Interviewer: What is the target?

Designer: A bacterial protein containing a DUF4411 domain. The site is a mostly helical surface mixing hydrophobic, polar and charged side chains.

Interviewer: The target sequence is: MKYILDANVLIEAKNRYYGFDICPGFWNWLDQQFAAGTIVSTVAIRDELLEHGDDLTEWAKSRSDFFPVLDADSLPHLQTLAVWVRAQQYRAAAVTEFLSSADYQLIATAMGNGYTMVTHEVPSDSVKRVKIPEPCIAHGVPVISPFVMLRRLGARFDLRTP

The starting design, a 92-residue minibinder, is: DEDDEDDEELSNAEFIELIRKNLEKTKDYARKHFHHHSSSSAASASSSASSSSSESDSSEGGSSRAEKFRRFLSELFKLMEESEERLRSLSQ

A model of the two together, with the target as the first chain:
Amino acid sequence: MKYILDANVLIEAKNRYYGFDICPGFWNWLDQQFAAGTIVSTVAIRDELLEHGDDLTEWAKSRSDFFPVLDADSLPHLQTLAVWVRAQQYRAAAVTEFLSSADYQLIATAMGNGYTMVTHEVPSDSVKRVKIPEPCIAHGVPVISPFVMLRRLGARFDLRTP
Amino acid sequence: DEDDEDDEELSNAEFIELIRKNLEKTKDYARKHFHHHSSSSAASASSSASSSSSESDSSEGGSSRAEKFRRFLSELFKLMEESEERLRSLSQ
Repeated sequence: MKYILDANVLIEAKNRYYGFDICPGFWNWLDQQFAAGTIVSTVAIRDELLEHGDDLTEWAKSRSDFFPVLDADSLPHLQTLAVWVRAQQYRAAAVTEFLSSADYQLIATAMGNGYTMVTHEVPSDSVKRVKIPEPCIAHGVPVISPFVMLRRLGARFDLRTP
Repeated sequence: DEDDEDDEELSNAEFIELIRKNLEKTKDYARKHFHHHSSSSAASASSSASSSSSESDSSEGGSSRAEKFRRFLSELFKLMEESEERLRSLSQ
């Protein structure tokens, strides 16, 4: 079982849940999961992280191997997603933003590789923004929170012994 | 009067252009990722090949909406096929 992360999972980990200064164990654990191929993201997500200009940018800059390019098996799913989103009730601005976003390529990658999508986003009826769960649900991509992923992978972060 | 009209449905041309831009971004990512494939093998794509397929006998009997949608799907599939082929050649 392999997991694919959106940008906000990493951003919220740095800003809210597992700051580099408070919980370095999370980031060491994450490095191990990425190196093992259990967790992945994409180059478009890395580019988004590089625009922030903070500690997460520096983390992502040195880890290009964790953010592969879209592979050939994922390309047909870009077509499938584009046709699908156009057929929904979303406003034109929402469709435009989605098709220009890193999320579009991220979901296609999950479809082409059978990954489980990991996101903080929850399903929404909004027509003003295409959120990650709706395309995933529509195309059989499992969606879980990062907290569920941590439990499934048996993550533990303990105090260092003096 | 321009409230909901600001979010009018995208035209087929606008939609195809968004897909084209994303495919170009995808190609750029692949090129950067496989920097070893940027060797001197004359990587200048013959993108200036002027083989224009002239407009032909357009014997269309259907509504312009249905014909535009079929043409959109054809162009989208063609762009995806071209991008897929390019990514495969870079991964060799």

How do they meet?

Designer: The binder's first helix runs from target Arg86 past Leu99 to Asp47, while its second lies by target Leu75. All structures and binding outcomes here come from computation, not measurement.

Interviewer: What does F15K do?

Designer: Predicted binding is greatly reduced. Phe15, in the binder's first helix, rests against target Ala82, Arg86 and Leu99; with lysine, no reliable pose emerges. A positive charge probably suits neither the hydrophobic patch nor the neighboring arginine.

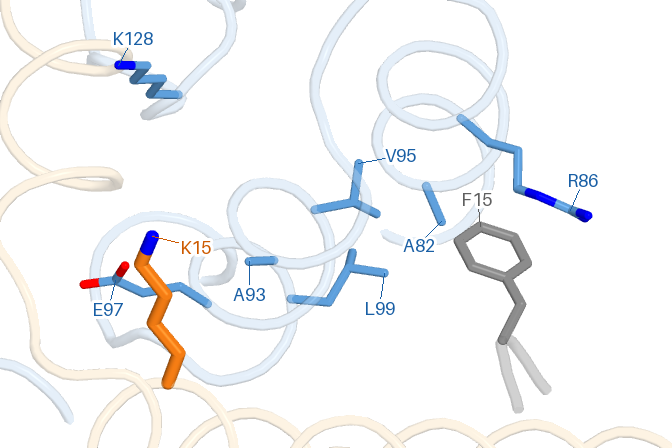
F15K overlaid on the parent pose near target Ala82, Arg86 and Leu99, with the old side chain gray, the new orange and target residues blue. Throughout, dashed lines are the polar contacts of just the one model drawn; the discussion ignores those that don't recur across predictions.

Interviewer: And I19K, one turn along?

Designer: It comes out far behind in the prediction. Binder Ile19 touches target Ala82, and the lysine mutant has no trustworthy placement. Burying a charge there is likely costly.

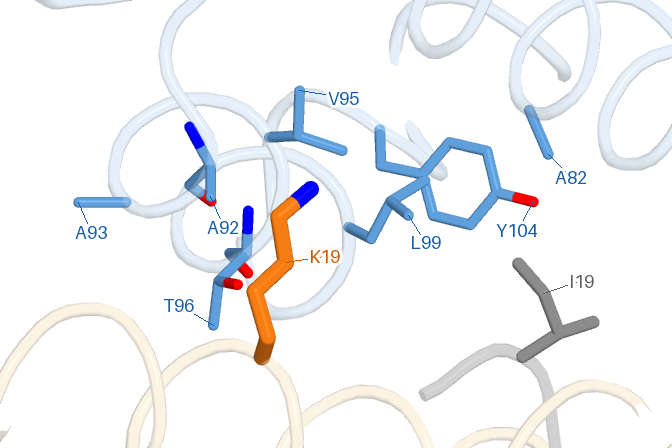
I19K overlaid on the parent pose near target Ala82 and Leu99.

Interviewer: What about F15D+I16L+T26V+F77N?

Designer: The calculation disfavors it, and the pose is uncertain. In the parent sequence, Phe15 covers its patch, Thr26 meets target Leu70 and Gln105, Phe77 meets target Gln79, and Ile16 has no steady partner. Losing the aromatic rings could matter, but no mutation is isolated.

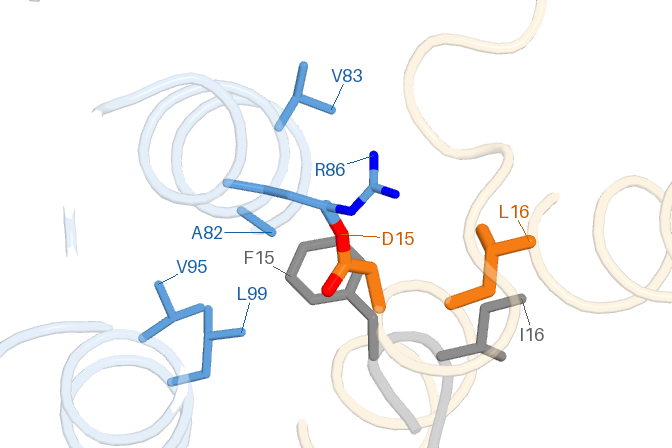
F15D and I16L near target Ala82, Arg86 and Leu99.

Interviewer: And S11N+F15E+T26L+F77D?

Designer: The modelled interaction gets weaker, again without a dependable pose. Binder Ser11 only grazes target Arg86, so I suspect the other changes more, especially the acids replacing phenylalanines. They could hardly provide the same hydrophobic packing.

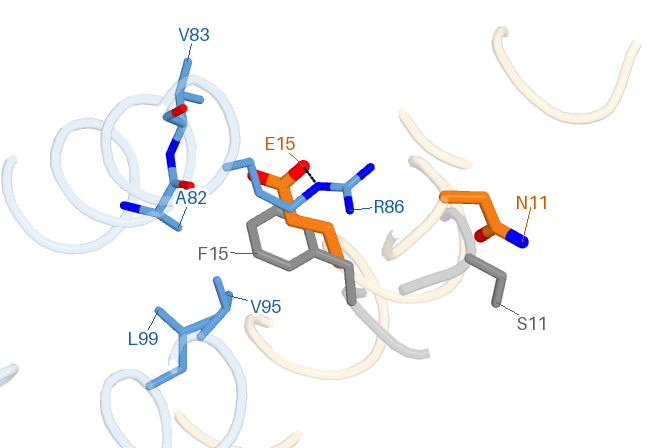
F15E and S11N near target Ala82, Arg86 and Leu99.

Interviewer: How does M80I fare?

Designer: Predicted binding is essentially unchanged. Met80, in the binder's second helix, contacts target Leu78, whereas isoleucine contacts target Leu75. One hydrophobic contact seems to stand in for another, and methionine stays.

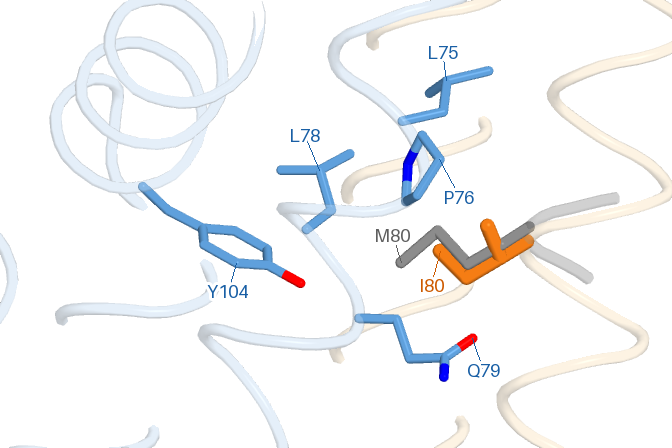
M80I near target Leu75 and Leu78.

Interviewer: What happens with I19H?

Designer: It is predicted to diminish binding. Isoleucine's contact with target Ala82 gives way to an unresolved pose. The penalty is smaller than with lysine, perhaps because histidine is polar but usually uncharged.

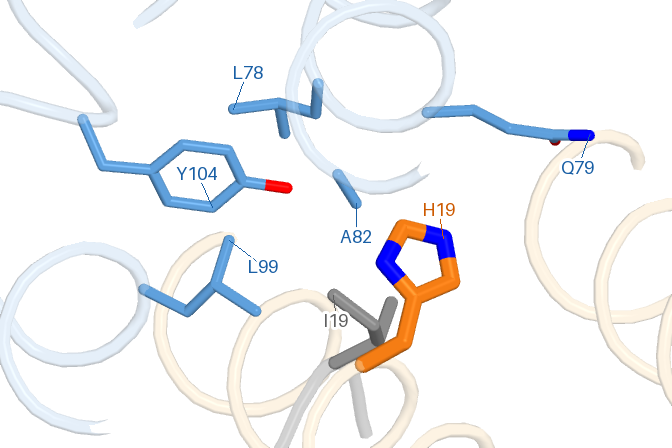
I19H near target Leu78, Ala82 and Leu99.

Interviewer: And Y29T?

Designer: It comes out about level in the prediction. Tyr29, in the binder's first helix, lies against target Val43, Ala44 and Asp47, hydrogen-bonding to the aspartate. Threonine loses Ala44 but keeps that bond as the binder shifts and trades contacts elsewhere. The hydroxyl may matter more than the ring. Tyrosine remains.

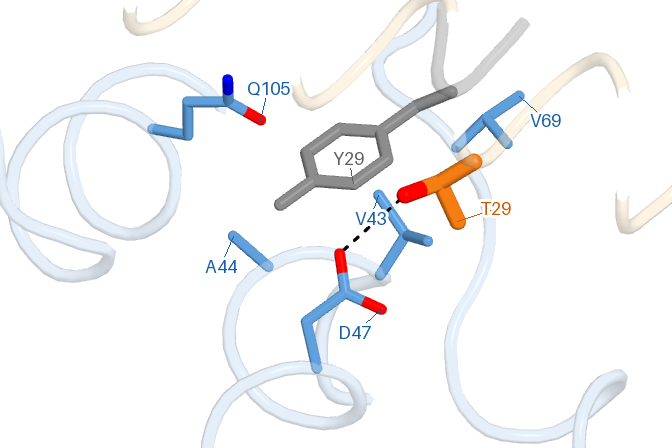
Y29T near target Val43, Ala44 and Asp47.

Interviewer: What does N22A do?

Designer: Predicted binding is improved, and this becomes the parent sequence. Asn22, midway along the binder's first helix, hydrogen-bonds to target Gln105 and the backbone of target Leu99. Alanine keeps only the packing against target Tyr104, while binder Phe72 gains target Asp71 and binder Leu76 gains target Leu75. Those hydrogen bonds may not repay the cost of shedding water, and a small, helix-friendly residue may let the binder settle better.

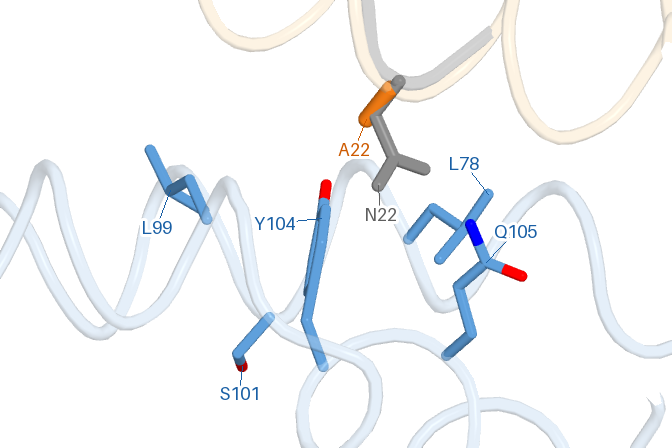
N22A near target Leu99, Tyr104 and Gln105.

Interviewer: What about F72A?

Designer: The modelled interaction holds about steady. Phe72, in the binder's second helix, touches target Leu70, Asp71, Ala72 and Leu75; alanine reaches only target Ala72. Binder Leu79 loses target Leu75, but binder Lys68 and Phe69 pick up contacts, which may compensate. The mutation is not kept.

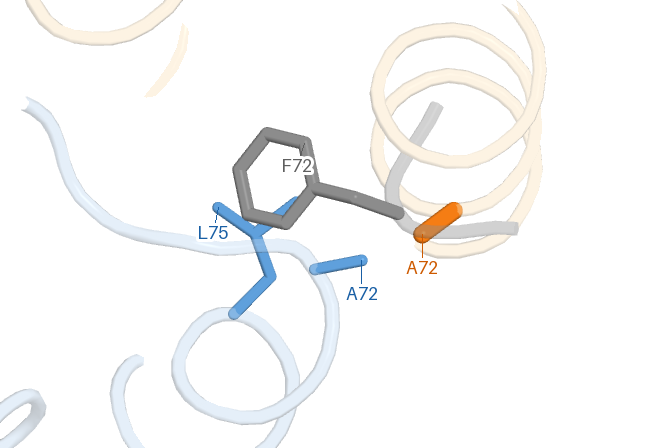
F72A near target Ala72 and Leu75, with the old binder overlaid on the new pose.

Interviewer: And E9Y+L10K+F72S+L79G?

Designer: This mutant falls behind in the prediction. In a shifted pose, binder Tyr9 hydrogen-bonds to target Ala92 and Thr96, where glutamate hardly made contact, and binder Asp4 pairs with target Arg91. However, binder loop residue 10 loses its packing on target Ala92 and Val95 and its backbone bond to target Arg86. Binder positions 72 and 79 also let go of target Leu75. The lost hydrophobic contacts plausibly outweigh the gains.

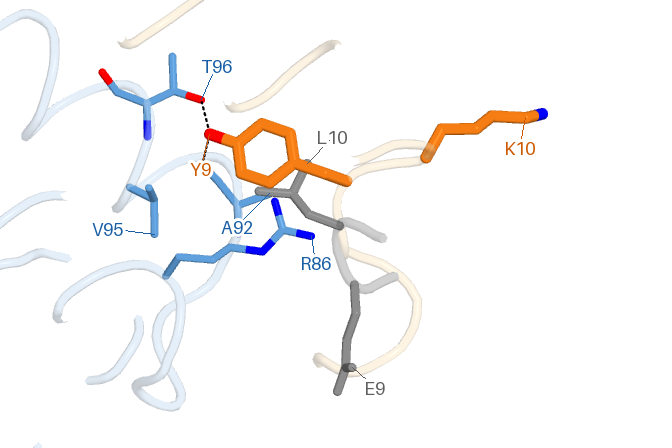
L10K and E9Y near target Arg86, Ala92, Val95 and Thr96, with the old binder overlaid on the new pose.

Interviewer: How about L79M?

Designer: The calculation shows no real preference. Leucine and methionine at binder position 79 both lean on target Leu75, so either hydrophobic chain appears adequate. Leucine stays.

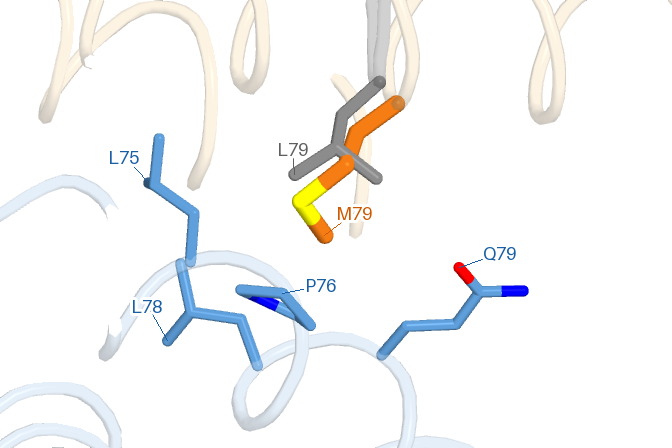
L79M near target Leu75 and Leu78.

Interviewer: What about D7G+E9F+T26V+F72A?

Designer: It is predicted to boost binding, and all four mutations are carried forward. Binder Thr26 hydrogen-bonds to target Gln105; the similarly shaped but nonpolar valine packs against that glutamine and target Leu70 instead. Binder position 72 again keeps only target Ala72, and as the pose moves, binder Lys68 forms a salt bridge with target Asp73. The loop changes remove negative charge but add no firm contact. F72A alone is neutral, so the others probably contribute, though I cannot say which.

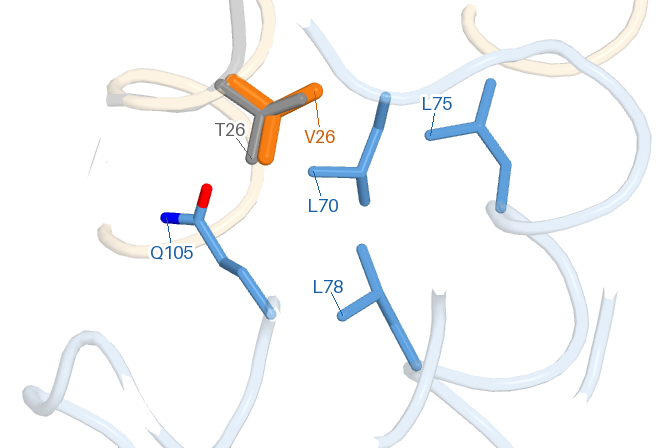
T26V near target Leu70, Leu75 and Gln105.

Interviewer: And L18I+S51Q+K68M+F69Y?

Designer: Predicted binding is reduced. Binder position 18 still meets target Thr96 and Leu99, and position 51 stays out of contact. Binder Tyr69 adds a hydrogen bond to the backbone of target Leu70 but loses target Ala72, while binder Met68 cannot pair with target Asp73. That missing salt bridge is one possible cause, though it is not isolated.

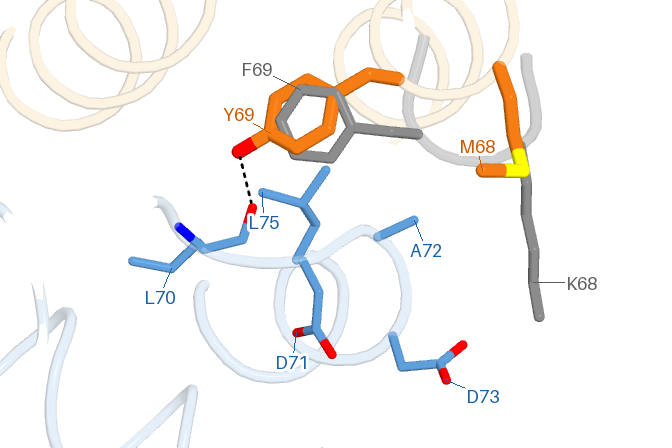
F69Y and K68M near target Leu70, Ala72 and Asp73.

Interviewer: What does K25S+H33W+A72I do?

Designer: The modelled interaction gets stronger, making this the parent sequence. Binder Ser25 hydrogen-bonds to target Gln105, which lysine only brushed. Binder Trp33 keeps histidine's contact with target Val69, using a larger ring, and binder Ile72 reaches target Asp71 as well as Ala72. The pose shifts, bringing binder Val26, Glu75 and Leu79 onto target Leu75. Better coverage of that leucine may explain the gain, which comes despite losing the salt bridge from binder Lys68.

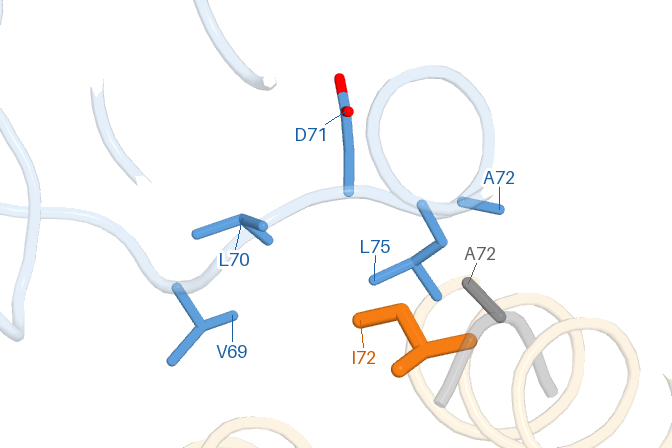
A72I near target Asp71, Ala72 and Leu75, with the old binder overlaid on the new pose.

Interviewer: How does E8A+L18E+Y29M fare?

Designer: The calculation strongly disfavors it. Binder Ala8 gains a backbone hydrogen bond with target Ala92, which glutamate scarcely touched. But binder Glu18 loses leucine's contact with target Leu99, and binder Met29 has no hydroxyl for target Asp47. Binder Ser25 also loses target Gln105, and Val26 loses target Leu70. A charge beside a hydrophobic patch and the missing hydroxyl are both plausible causes.

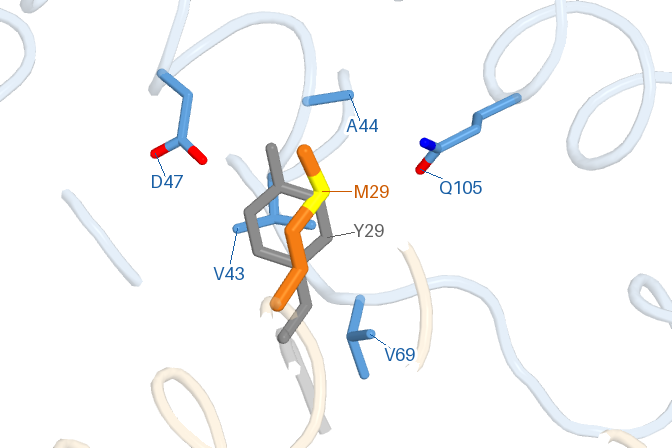
Y29M near target Val43, Ala44 and Asp47.

Interviewer: And L10I+Y29F+W33E?

Designer: It trails far behind in the prediction, with no credible pose. Binder Phe29 lacks the hydroxyl that bonds to target Asp47, Glu33 replaces the ring against target Val69 with a charge, and Ile10 reshapes the side chain that meets target Val95. Any of these could contribute.

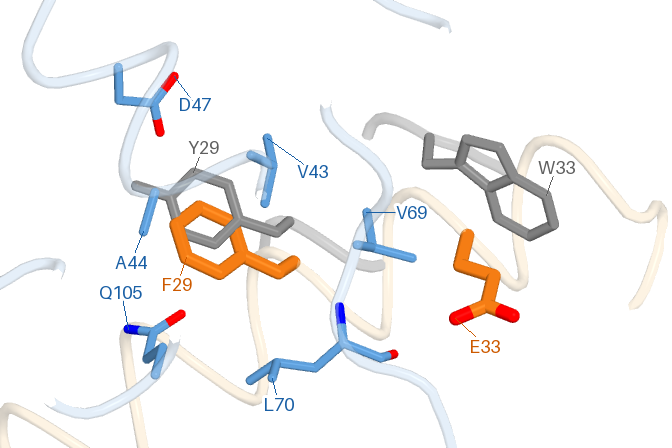
Y29F and W33E near target Val43, Asp47 and Val69.

Interviewer: Which design is best overall?

Designer: The one carrying D7G+E9F+N22A+K25S+T26V+H33W+F72I relative to the start. It comes out far ahead of the starting design in the prediction, with a confidently modelled interface. Its sequence is: DEDDEDGEFLSNAEFIELIRKALESVKDYARKWFHHHSSSSAASASSSASSSSSESDSSEGGSSRAEKFRRILSELFKLMEESEERLRSLSQ

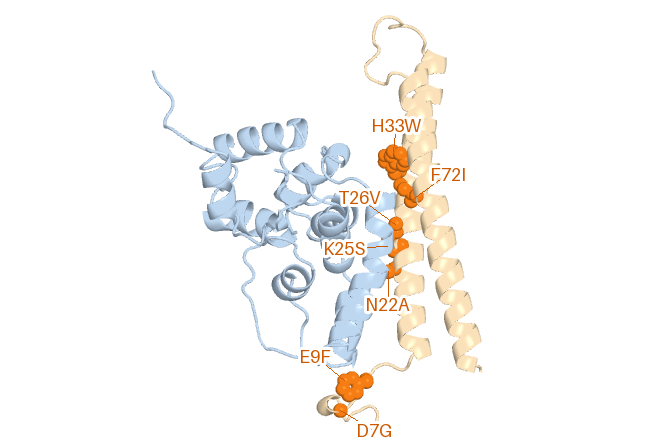
The final complex, with the target pale blue, the binder pale orange and side chains that differ from the start as orange spheres.

Interviewer: So what does this target want from a binder?

Designer: The predictions favor a hydrophobic first-helix face, with binder Phe15, Leu18 and Ile19 covering target Ala82 and Leu99, and a small alanine at 22 against target Tyr104. On evidence from combined mutations, they also favor binder Leu10 by target Val95, Ser25 and Val26 by target Gln105, and Trp33 by target Val69. Binder position 29 appears to need a hydroxyl for target Asp47, from tyrosine or threonine.

The second helix is more forgiving, tolerating swaps at 72, 79 and 80, though the best design keeps hydrophobic side chains around target Leu75. The calculations argue most clearly against lysine at binder positions 15 or 19 and histidine at 19. Less directly, they disfavor acids at 15, 18 or 33 and removing the hydroxyl at 29. Extra hydrogen bonds alone do not ensure better predicted binding, particularly when hydrophobic contact is lost along the way.